Antibody variants against an ESAT-6-like protein

A methionine stands out among the mostly small or polar side chains of a helical site on the target, an ESAT-6-like protein from Brevibacteriaceae. The binder is an antibody Fv, with residues numbered sequentially along each chain. Every structure and binding effect described here is a computational prediction, not a measurement.

Target sequence: MSYFEVDSERVISAAGMANKSVETLSTETDALMAHLNSLADSWKGGAAQNFQSVAKEWEGVQRRVHESLGKIRDALQTAGTQYSDVENSNMRMFSA

Starting design: VH: QVQLVQSGAEVKKPGASVKVSCKASGYTFSLRFINWVRQAPGQGLEWMGWILPYYGDTNYAQKVQGRVTMTADTSTSTAYMDLRSLRSDDTAVYYCARAPQGGGFGALDVWGQGTTVTVSS VL: DIVMTQTPLSLSVTPGQPASISCKSSQSLDEQIFSTDLYWYLQKPGQPPQLLIYKISNRASGVPDRFSGSGSGTDFTLKISRVEAEDVGIYYCMQSNYNRATFGQGTKVEIK

Folding the sequences together gives this model.
């Protein structure tokens, strides 16, 4: 295995693991929203107003979390493309 | 390309059960809500429930609560809807549909082709 | 369950003319603790439904700008500014609050 191939494989593997973490975190956030929504449906009355306020605040936060995870996902996709293009370019140079 | 491909048509007698499959491709199956929606002949759409395969969490419509079980097999990227104690008014086309991450379960952006289930005496 | 009631149930439209579909919920959707999830779907003849509008007024990807959604509380509206032949089908509203969803009964739109 060439030195270049080992480095490319490590970068691609690390980006893949990071992307898997991004998707998992996004899903965990979706699951929490579903669980809070179920609790909100079951819990009524005056004491529930404090819960409702905290849950509404979390809705705003989770939206920003999804936005941030989307930016990380886009950056990882761009990095994958750049390393692939560089690897192909280097292979052509050495083939000559 | 994201795809949901459903199992073929079924003909059942009243009192039997039916299990419809929905095979996903083109995305990480476990990480998106799958909804089931049915449509009786000449009628409107009726939501049946959702599953989040990552946890196996489900939520069912009141009308079918107790008769439906939604499951998922992450190793085959396949969701299942099992409807028991079939009645003639369960005759319908059954759809699976996916929601995106972060949009809530009800933004059904990809739909399966539908599975016709006929319940006749 | 929240009941969604659409009017009209059927609509014949001359091509190029506007169309408007009303969807009314049995209880205010503004009283939910999270943002209102109100959707519009189109089911063209022989096809599965397709998403048009989410969160009251946001167009789904690829949906032309002649479609617009609006509303609050119990009253929601889908407008088509100029109906085209490809817009024929049955339109459904849907709400998905409290982890449960319900559809309206549908509005058939056809070209006269």
């Amino acid at each position: 295995m060439s030195y270049f191939e080992v480095d490319s494989e490590r970068v691609i593997s690390a980006a893949g693991m990071a992307n898997k973490s991004v998707e998992t975190l996004s899903t965990e956030t979706d699951a929490l929203m579903a669980h809070l929504n179920s609790l909100a449906d079951s819990w009524k009355g005056g004491a529930a107003q404090n819960f409702q306020s905290v849950a509404k605040e979390w809705e705003g936060v989770q939206r920003r979390v999804h936005e941030s995870l989307g930016k990380i996902r886009d950056a990882l996709q761009t990095a994958g493309t750049q390393y692939s293009d560089v690897e192909n370019s280097n292979m052509r140079m050495f083939s000559a | 390309q994201v795809q949901l491909v459903q199992s073929g048509a079924e003909v059942k007698k009243p009192g039997a059960s039916v299990k419809v499959s929905c095979k996903a491709s083109g995305y990480t199956f476990s990480l998106r809500f799958i909804n089931w929606v049915r449509q009786a002949p000449g009628q409107g759409l009726e939501w049946m429930g959702w599953i989040l395969p990552y946890y196996g969490d489900t939520n069912y419509a009141q009308k079918v609560q107790g008769r439906v079980t939604m499951t998922a097999d992450t190793s085959t990227s396949t969701a299942y809807m099992d409807l028991r104690s079939l009645r003639s008014d369960d005759t319908a086309v059954y759809y699976c549909a996916r929601a995106p991450q972060g949009g809530g379960f009800g933004a059904l952006d990809v739909w399966g082709q539908g599975t016709t289930v006929t319940v006749s005496s | 369950d929240i009941v969604m009631t659409q009017t009209p149930l059927s609509l014949s439209v001359t091509p190029g003319q506007p169309a408007s579909i009303s969807c009314k919920s049995s209880q205010s959707l503004d009283e939910q603790i999270f943002s209102t999830d109100l959707y519009w779907y189109l089911q063209k003849p022989g096809q599965p439904p397709q998403l048009l509008i989410y969160k009251i007024s946001n167009r789904a990807s690829g949906v032309p700008d002649r479609f617009s959604g609006s509303g609050s509380g119990t009253d929601f509206t889908l407008k088509i500014s100029r109906v085209e032949a490809e817009d024929v089908g049955i339109y459904y509203c849907m709400q998905s609050n409290y982890n449960r969803a319900t559809f309206g009964q549908g509005t058939k739109v056809e070209i006269k």

Each variant is made from the best design so far, which at first is the starting design.

1. Heavy-chain Gly102 hydrogen-bonds through its backbone to target Asp30. How does predicted affinity change with Gly102 to Tyr? Result: It falls, and the starting design stays. The variant cannot be placed reliably on the target, so its contacts are unknown. A backbone this close to the helix may leave little room for a side chain.

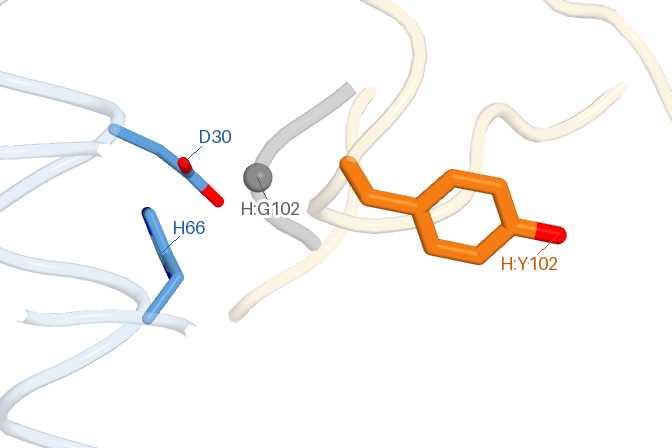
Heavy-chain Gly102 to Tyr is laid onto the earlier design's pose, with the old residue gray, the new one orange, and target Asp30 and His66 blue. Each close-up shows one of several predicted models, with close polar atoms joined by dashes; only those that persist from model to model count as bonds in the text.

2. Light-chain Asn99 lies against target Ala34 and Asn37 and hydrogen-bonds to the target's Ser38 and Ala34 backbone. Does Asn99 to Trp improve on the best design so far? Result: No, predicted binding declines, and the mutation is dropped. No dependable structure emerges, but the indole is plausibly too bulky for a spot that holds a small amide.

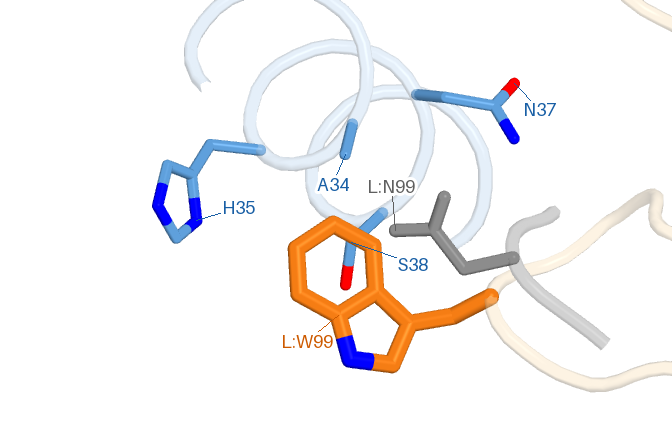
Light-chain Asn99 to Trp is shown with target Ala34, His35, Asn37 and Ser38.

3. Heavy-chain Arg32 has no consistent contact with the target. Should we expect Arg32 to Tyr to improve the binder? Result: Yes, improvement is expected, and the mutation is carried forward. The tyrosine hydrogen-bonds to target Glu23, while light-chain Tyr98 loses its packing against target Ala40. Arginine might seem the natural partner for glutamate, but the more rigid tyrosine probably holds its donor group in a better position.

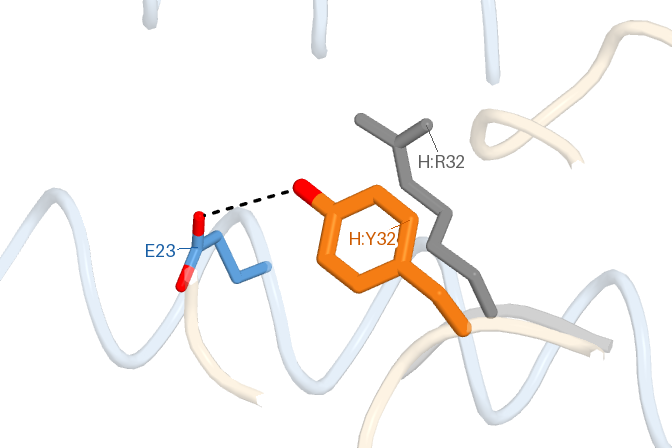
Heavy-chain Arg32 to Tyr is shown with target Glu23.

4. With heavy-chain Tyr32 in place, light-chain Asn99 still touches target Ala34 and hydrogen-bonds to its backbone and to target Ser38. Is binding lost with Asn99 to Trp in this setting? Result: Yes, predicted binding declines sharply, and asparagine stays. The bound arrangement is again uncertain. The heavy-chain gain apparently does nothing to make room for tryptophan here.

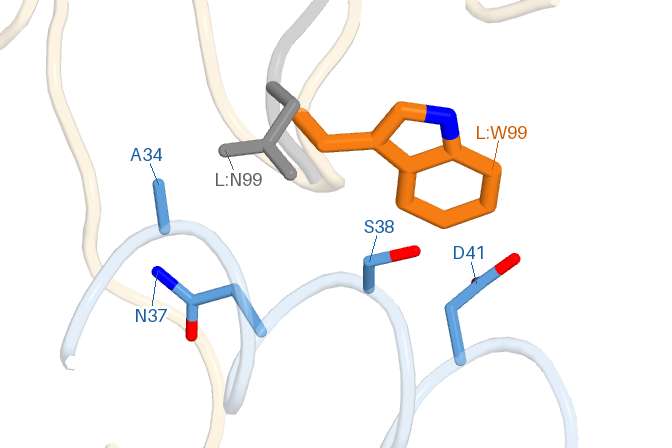
Light-chain Asn99 to Trp appears beside target Ala34, Asn37, Ser38 and Asp41.

5. Heavy-chain Tyr54 and Tyr55 both touch and hydrogen-bond to target Glu28, and they also rest on target Thr27 and Ala31, respectively. What happens to predicted affinity with Tyr54 to Arg plus Tyr55 to Pro? Result: It falls steeply, and both tyrosines stay. The new contacts cannot be assigned. Removing both rings probably costs packing and hydrogen bonds, and proline may distort the loop, but the effects cannot be separated.

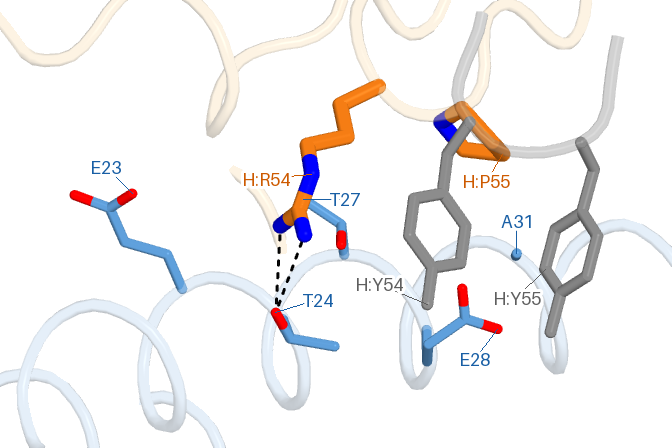
Heavy-chain Tyr54 to Arg and Tyr55 to Pro are shown with target residues including Thr27, Glu28 and Ala31.

6. Heavy-chain Tyr55 hydrogen-bonds to target Glu28 and lies against target Glu28 and Ala31. Does the Tyr55 to Phe variant bind better than the best design so far? Result: No, predicted binding declines, so tyrosine is retained. Phenylalanine preserves the packing, and heavy-chain Phe33 gains contact with target Asp30, but the hydrogen bond from position 55 disappears. Since only the hydroxyl is removed, that bond likely matters.

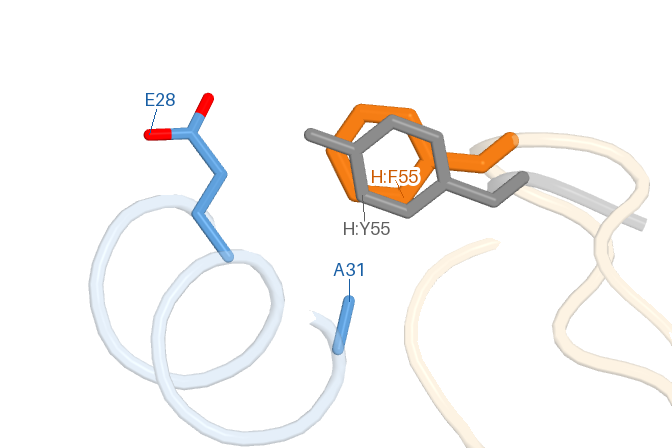
Heavy-chain Tyr55 to Phe is shown with target Glu28 and Ala31.

7. Heavy-chain Leu31 sits against target Glu23 and Thr27, and its backbone hydrogen-bonds to that threonine. If we introduce Leu31 to Val, should the binder improve? Result: No, a decline is expected, and leucine stays. The variant's placement is uncertain. Valine is shorter and branches nearer the backbone, so it may not cover the same surface.

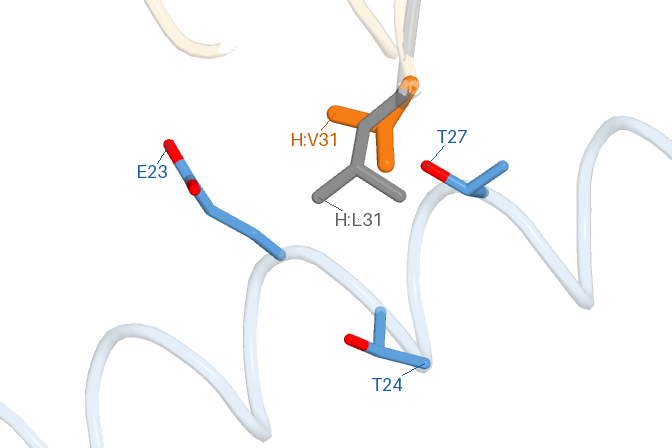
Heavy-chain Leu31 to Val is laid onto the earlier design's pose near target Glu23, Thr24 and Thr27.

8. Heavy-chain Tyr54 contacts target Thr27 and Glu28, hydrogen-bonding to the latter, while the heavy-chain Gly102 backbone bonds to target Asp30. Is binding lost with Tyr54 to Phe plus Gly102 to Val? Result: Yes, a large loss is predicted, and neither mutation is kept. There is no trustworthy bound structure to inspect. The missing hydroxyl, crowding by valine, or both could be responsible.

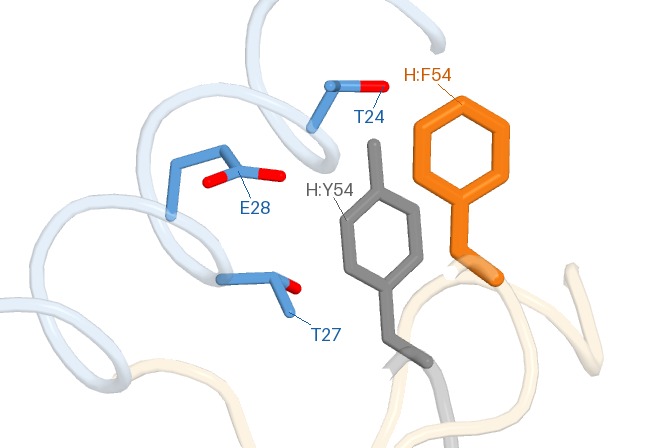
Heavy-chain Tyr54 to Phe is shown with target Thr24, Thr27 and Glu28.

9. Heavy-chain Leu31 touches target Glu23 and Thr27, and the backbone of light-chain Ser35 hydrogen-bonds to target Glu59. How does predicted affinity respond to Leu31 to Ile plus Ser35 to Asp? Result: It drops greatly, and the pair is set aside. The contacts are unresolved. Aspartate may be repelled by target Glu59, and isoleucine's branching may fit poorly, but neither mutation is tested alone.

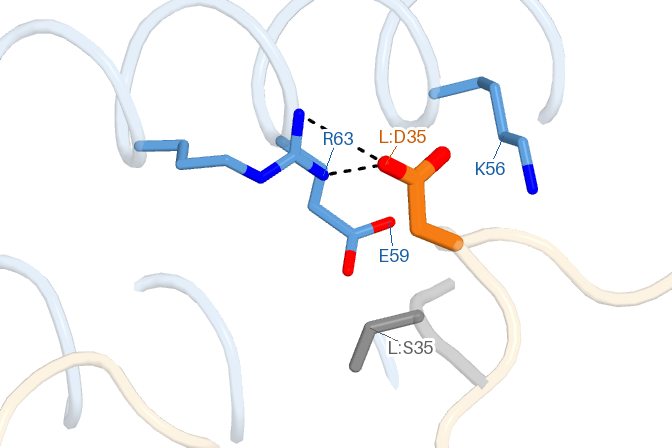
Light-chain Ser35 to Asp is shown with target Lys56, Glu59 and Arg63.

10. Heavy-chain Tyr55 engages target Glu28 and Ala31. Heavy-chain Gln101 rests on target Ser26 and hydrogen-bonds to the target's Thr27 and Glu23 backbone. Does Tyr55 to Lys plus Gln101 to Glu improve on the best design so far? Result: No, predicted binding is much weaker, and both mutations are dropped. No clear binding geometry emerges. Lysine lacks the ring, and charged glutamate cannot donate a hydrogen bond to a backbone carbonyl, so either could contribute.

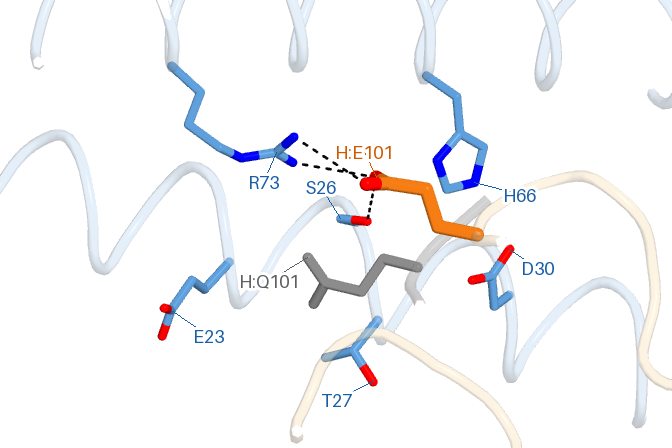
Heavy-chain Gln101 to Glu appears among target residues including Glu23, Ser26, Thr27 and Asp30.

11. Heavy-chain Leu52 nestles against target Thr27 and Ala31. Should we expect a better binder from Leu52 to Ile? Result: No, a large decline is expected, and leucine stays. The variant has no reliable placement to explain this. Because the two residues are isomers, the position probably depends on shape as well as hydrophobicity.

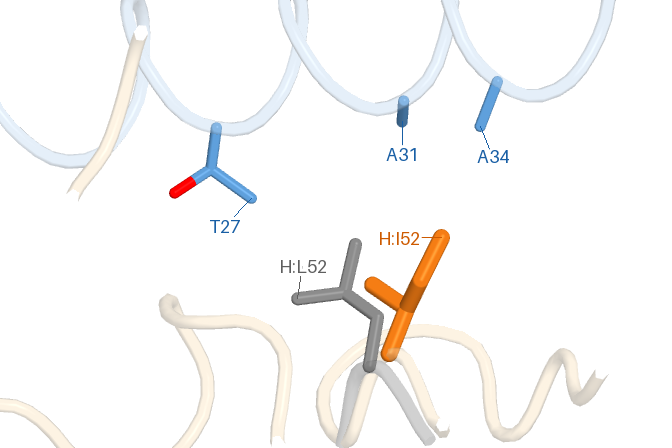
Heavy-chain Leu52 to Ile is shown with target Thr27, Ala31 and Ala34.

12. Heavy-chain Leu31 covers target Glu23 and Thr27, and heavy-chain Tyr32 hydrogen-bonds to the same glutamate. Is binding lost with Leu31 to Asn plus Tyr32 to Lys? Result: Yes, modelled binding declines steeply, and neither mutation is kept. The new contacts are unknown. Asparagine offers less nonpolar surface, and flexible lysine may be a poor substitute for a well-placed hydroxyl, though the share of each is unclear.

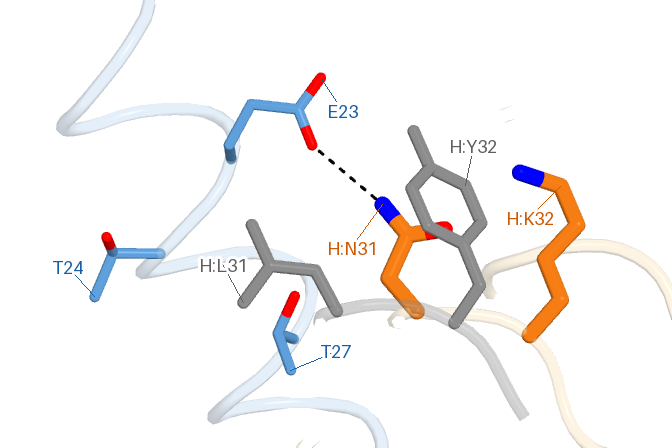
Heavy-chain Leu31 to Asn and Tyr32 to Lys are shown with target Glu23, Thr24 and Thr27.

13. Heavy-chain Leu52 touches target Thr27 and Ala31, and heavy-chain Gly102 makes a backbone hydrogen bond to target Asp30. What does Leu52 to Tyr plus Gly102 to Tyr do to predicted affinity? Result: It falls sharply, and the pair is discarded. The complex cannot be modelled with confidence. Both positions are sensitive to single mutations in earlier variants, and large rings could crowd either one.

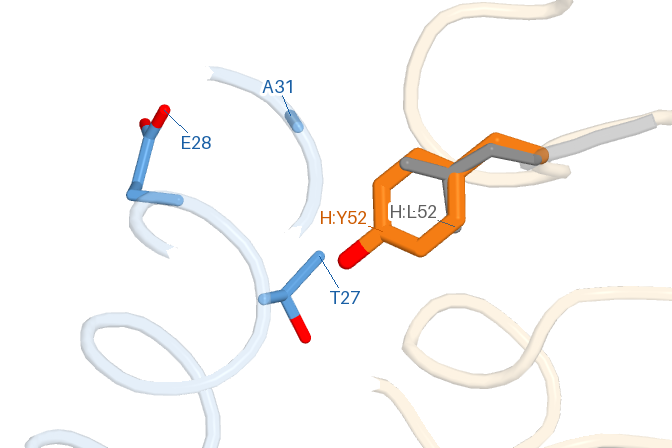
Heavy-chain Leu52 to Tyr is laid onto the earlier design's pose near target Thr27, Glu28 and Ala31.

14. Heavy-chain Tyr32 hydrogen-bonds to target Glu23, and light-chain Asn99 to the target's Ser38 and Ala34 backbone. Does Tyr32 to Lys plus Asn99 to Met bind better than the best design so far? Result: No, computed binding is far weaker, and both mutations are dropped. The variant's position on the target is unsettled. Methionine cannot reproduce the amide's hydrogen bonding, but losing the tyrosine may matter too.

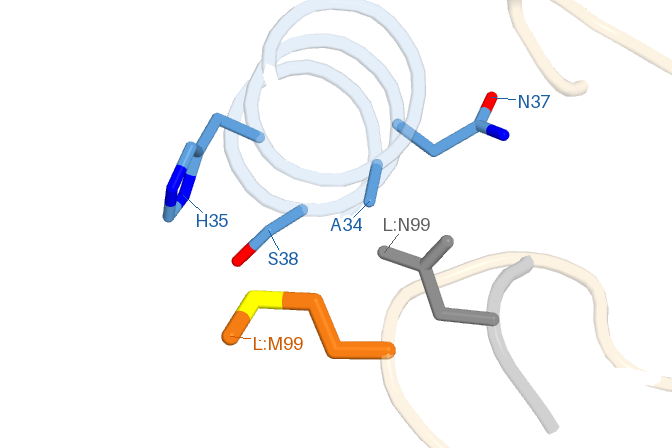
Light-chain Asn99 to Met is shown with target Ala34, His35, Asn37 and Ser38.

15. Neither heavy-chain Gly106 nor light-chain Glu31 keeps in contact with the target. If we introduce Gly106 to Leu plus Glu31 to Asp, should the binder improve? Result: Yes, improvement is expected, and both are carried forward. Neither new residue makes a lasting target contact. Elsewhere, heavy-chain Phe33 gains packing against target Asp30, and light-chain Tyr98 hydrogen-bonds to that aspartate and touches target Met33. Light-chain Asn99 loses its packing with target Ala34 and its bond to target Ser38. The loops may settle differently, but neither mutation can be credited alone.

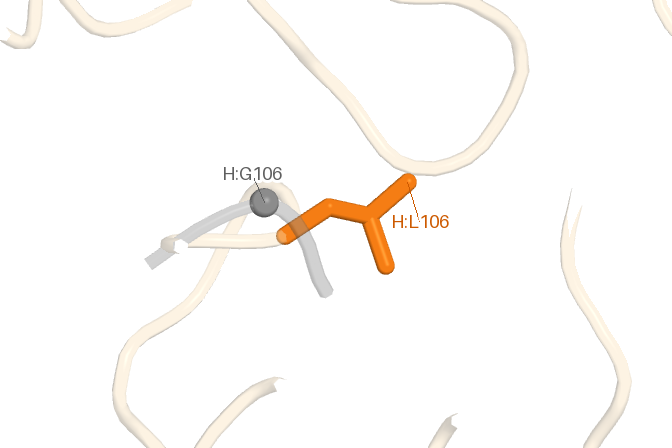
Heavy-chain Gly106 to Leu is shown with no target residue close enough to draw.

16. Heavy-chain Phe33 now lies against target Asp30 and Ala34, and light-chain Arg100 forms a salt bridge with target Asp41. Is binding lost with Phe33 to Val plus Arg100 to Pro? Result: Yes, predicted binding declines greatly, and neither is kept. No dependable structure shows why. Valine has less reach than the ring, while proline removes the charge and may bend the loop, so either could be costly.

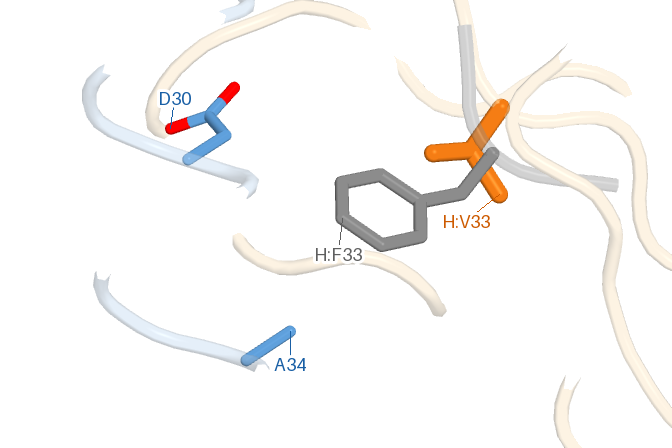
Heavy-chain Phe33 to Val is shown with target Asp30 and Ala34.

17. Heavy-chain Asp57 touches and hydrogen-bonds to target His35, while light-chain Thr36 has no persistent target contact. How does predicted affinity change with Asp57 to Met plus Thr36 to Val? Result: It rises, and both mutations are kept. Methionine gives up the hydrogen bond and lies against target Ala31 and His35, while valine makes no regular target contact. Heavy-chain Phe105 gains packing against target Asp30, Met33 and Ala34 as light-chain Tyr98 loses its contacts with them. Better nonpolar packing may explain the gain, though the mutations are not tested separately.

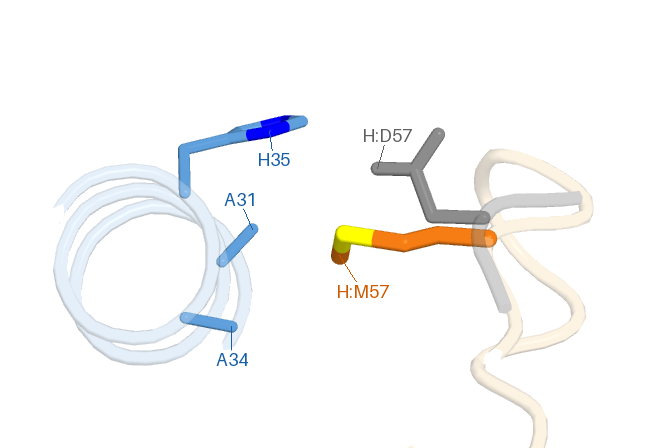
Heavy-chain Asp57 to Met is shown with target Ala31, Ala34 and His35.

Variant 17 is the best design overall. It carries heavy-chain Arg32 to Tyr, Asp57 to Met and Gly106 to Leu, with light-chain Glu31 to Asp and Thr36 to Val. Its predicted binding is far better than that of the starting design, and its interface is modelled with moderate confidence.

Final design: VH: QVQLVQSGAEVKKPGASVKVSCKASGYTFSLYFINWVRQAPGQGLEWMGWILPYYGMTNYAQKVQGRVTMTADTSTSTAYMDLRSLRSDDTAVYYCARAPQGGGFLALDVWGQGTTVTVSS VL: DIVMTQTPLSLSVTPGQPASISCKSSQSLDDQIFSVDLYWYLQKPGQPPQLLIYKISNRASGVPDRFSGSGSGTDFTLKISRVEAEDVGIYYCMQSNYNRATFGQGTKVEIK

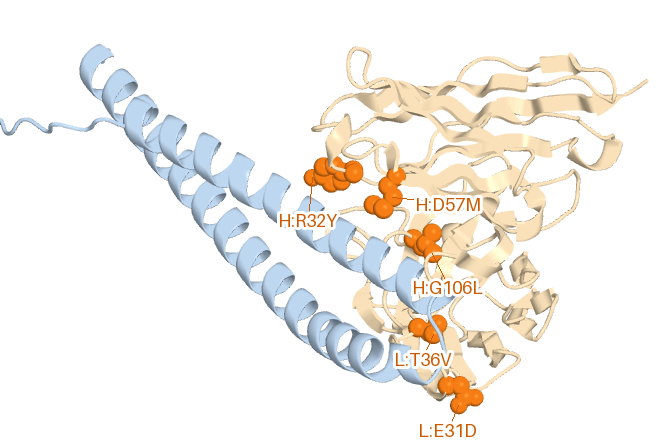
The whole final complex shows the target in pale blue and the binder in pale orange, with side chains that differ from the start as orange spheres.

What does this target want from a binder? Around target Glu23, Thr27 and Glu28, the predictions favor neutral hydrogen-bond donors alongside closely fitted nonpolar side chains. Single mutations support tyrosine at heavy-chain positions 32 and 55, leucine at heavy-chain positions 31 and 52, and heavy-chain Gly102 beside target Asp30. Heavy-chain Tyr54 and Gln101 add hydrogen bonds, though they are changed only in pairs of mutations.

Farther along the helix, the favored design covers the target from Asp30 to His35 with heavy-chain Phe33, Trp50, Met57 and Phe105. Light-chain Asn99 supplies a compact amide near target Ala34 and Ser38, and light-chain Arg100 pairs with target Asp41. Light-chain Phe34 reaches from target Met33 across to target Ala55, although no variant tests its importance.

The predictions disfavor bulk at heavy-chain position 102 and light-chain position 99, beta-branched replacements for heavy-chain Leu31 and Leu52, and loss of the heavy-chain Tyr55 hydroxyl. Variants that trade interface tyrosines for lysine or arginine also fare poorly despite the nearby target glutamates, though each carries a second mutation. Overall, the predictions favor preserving the close-fitting contacts while varying nearby loop positions that have little hold on the target.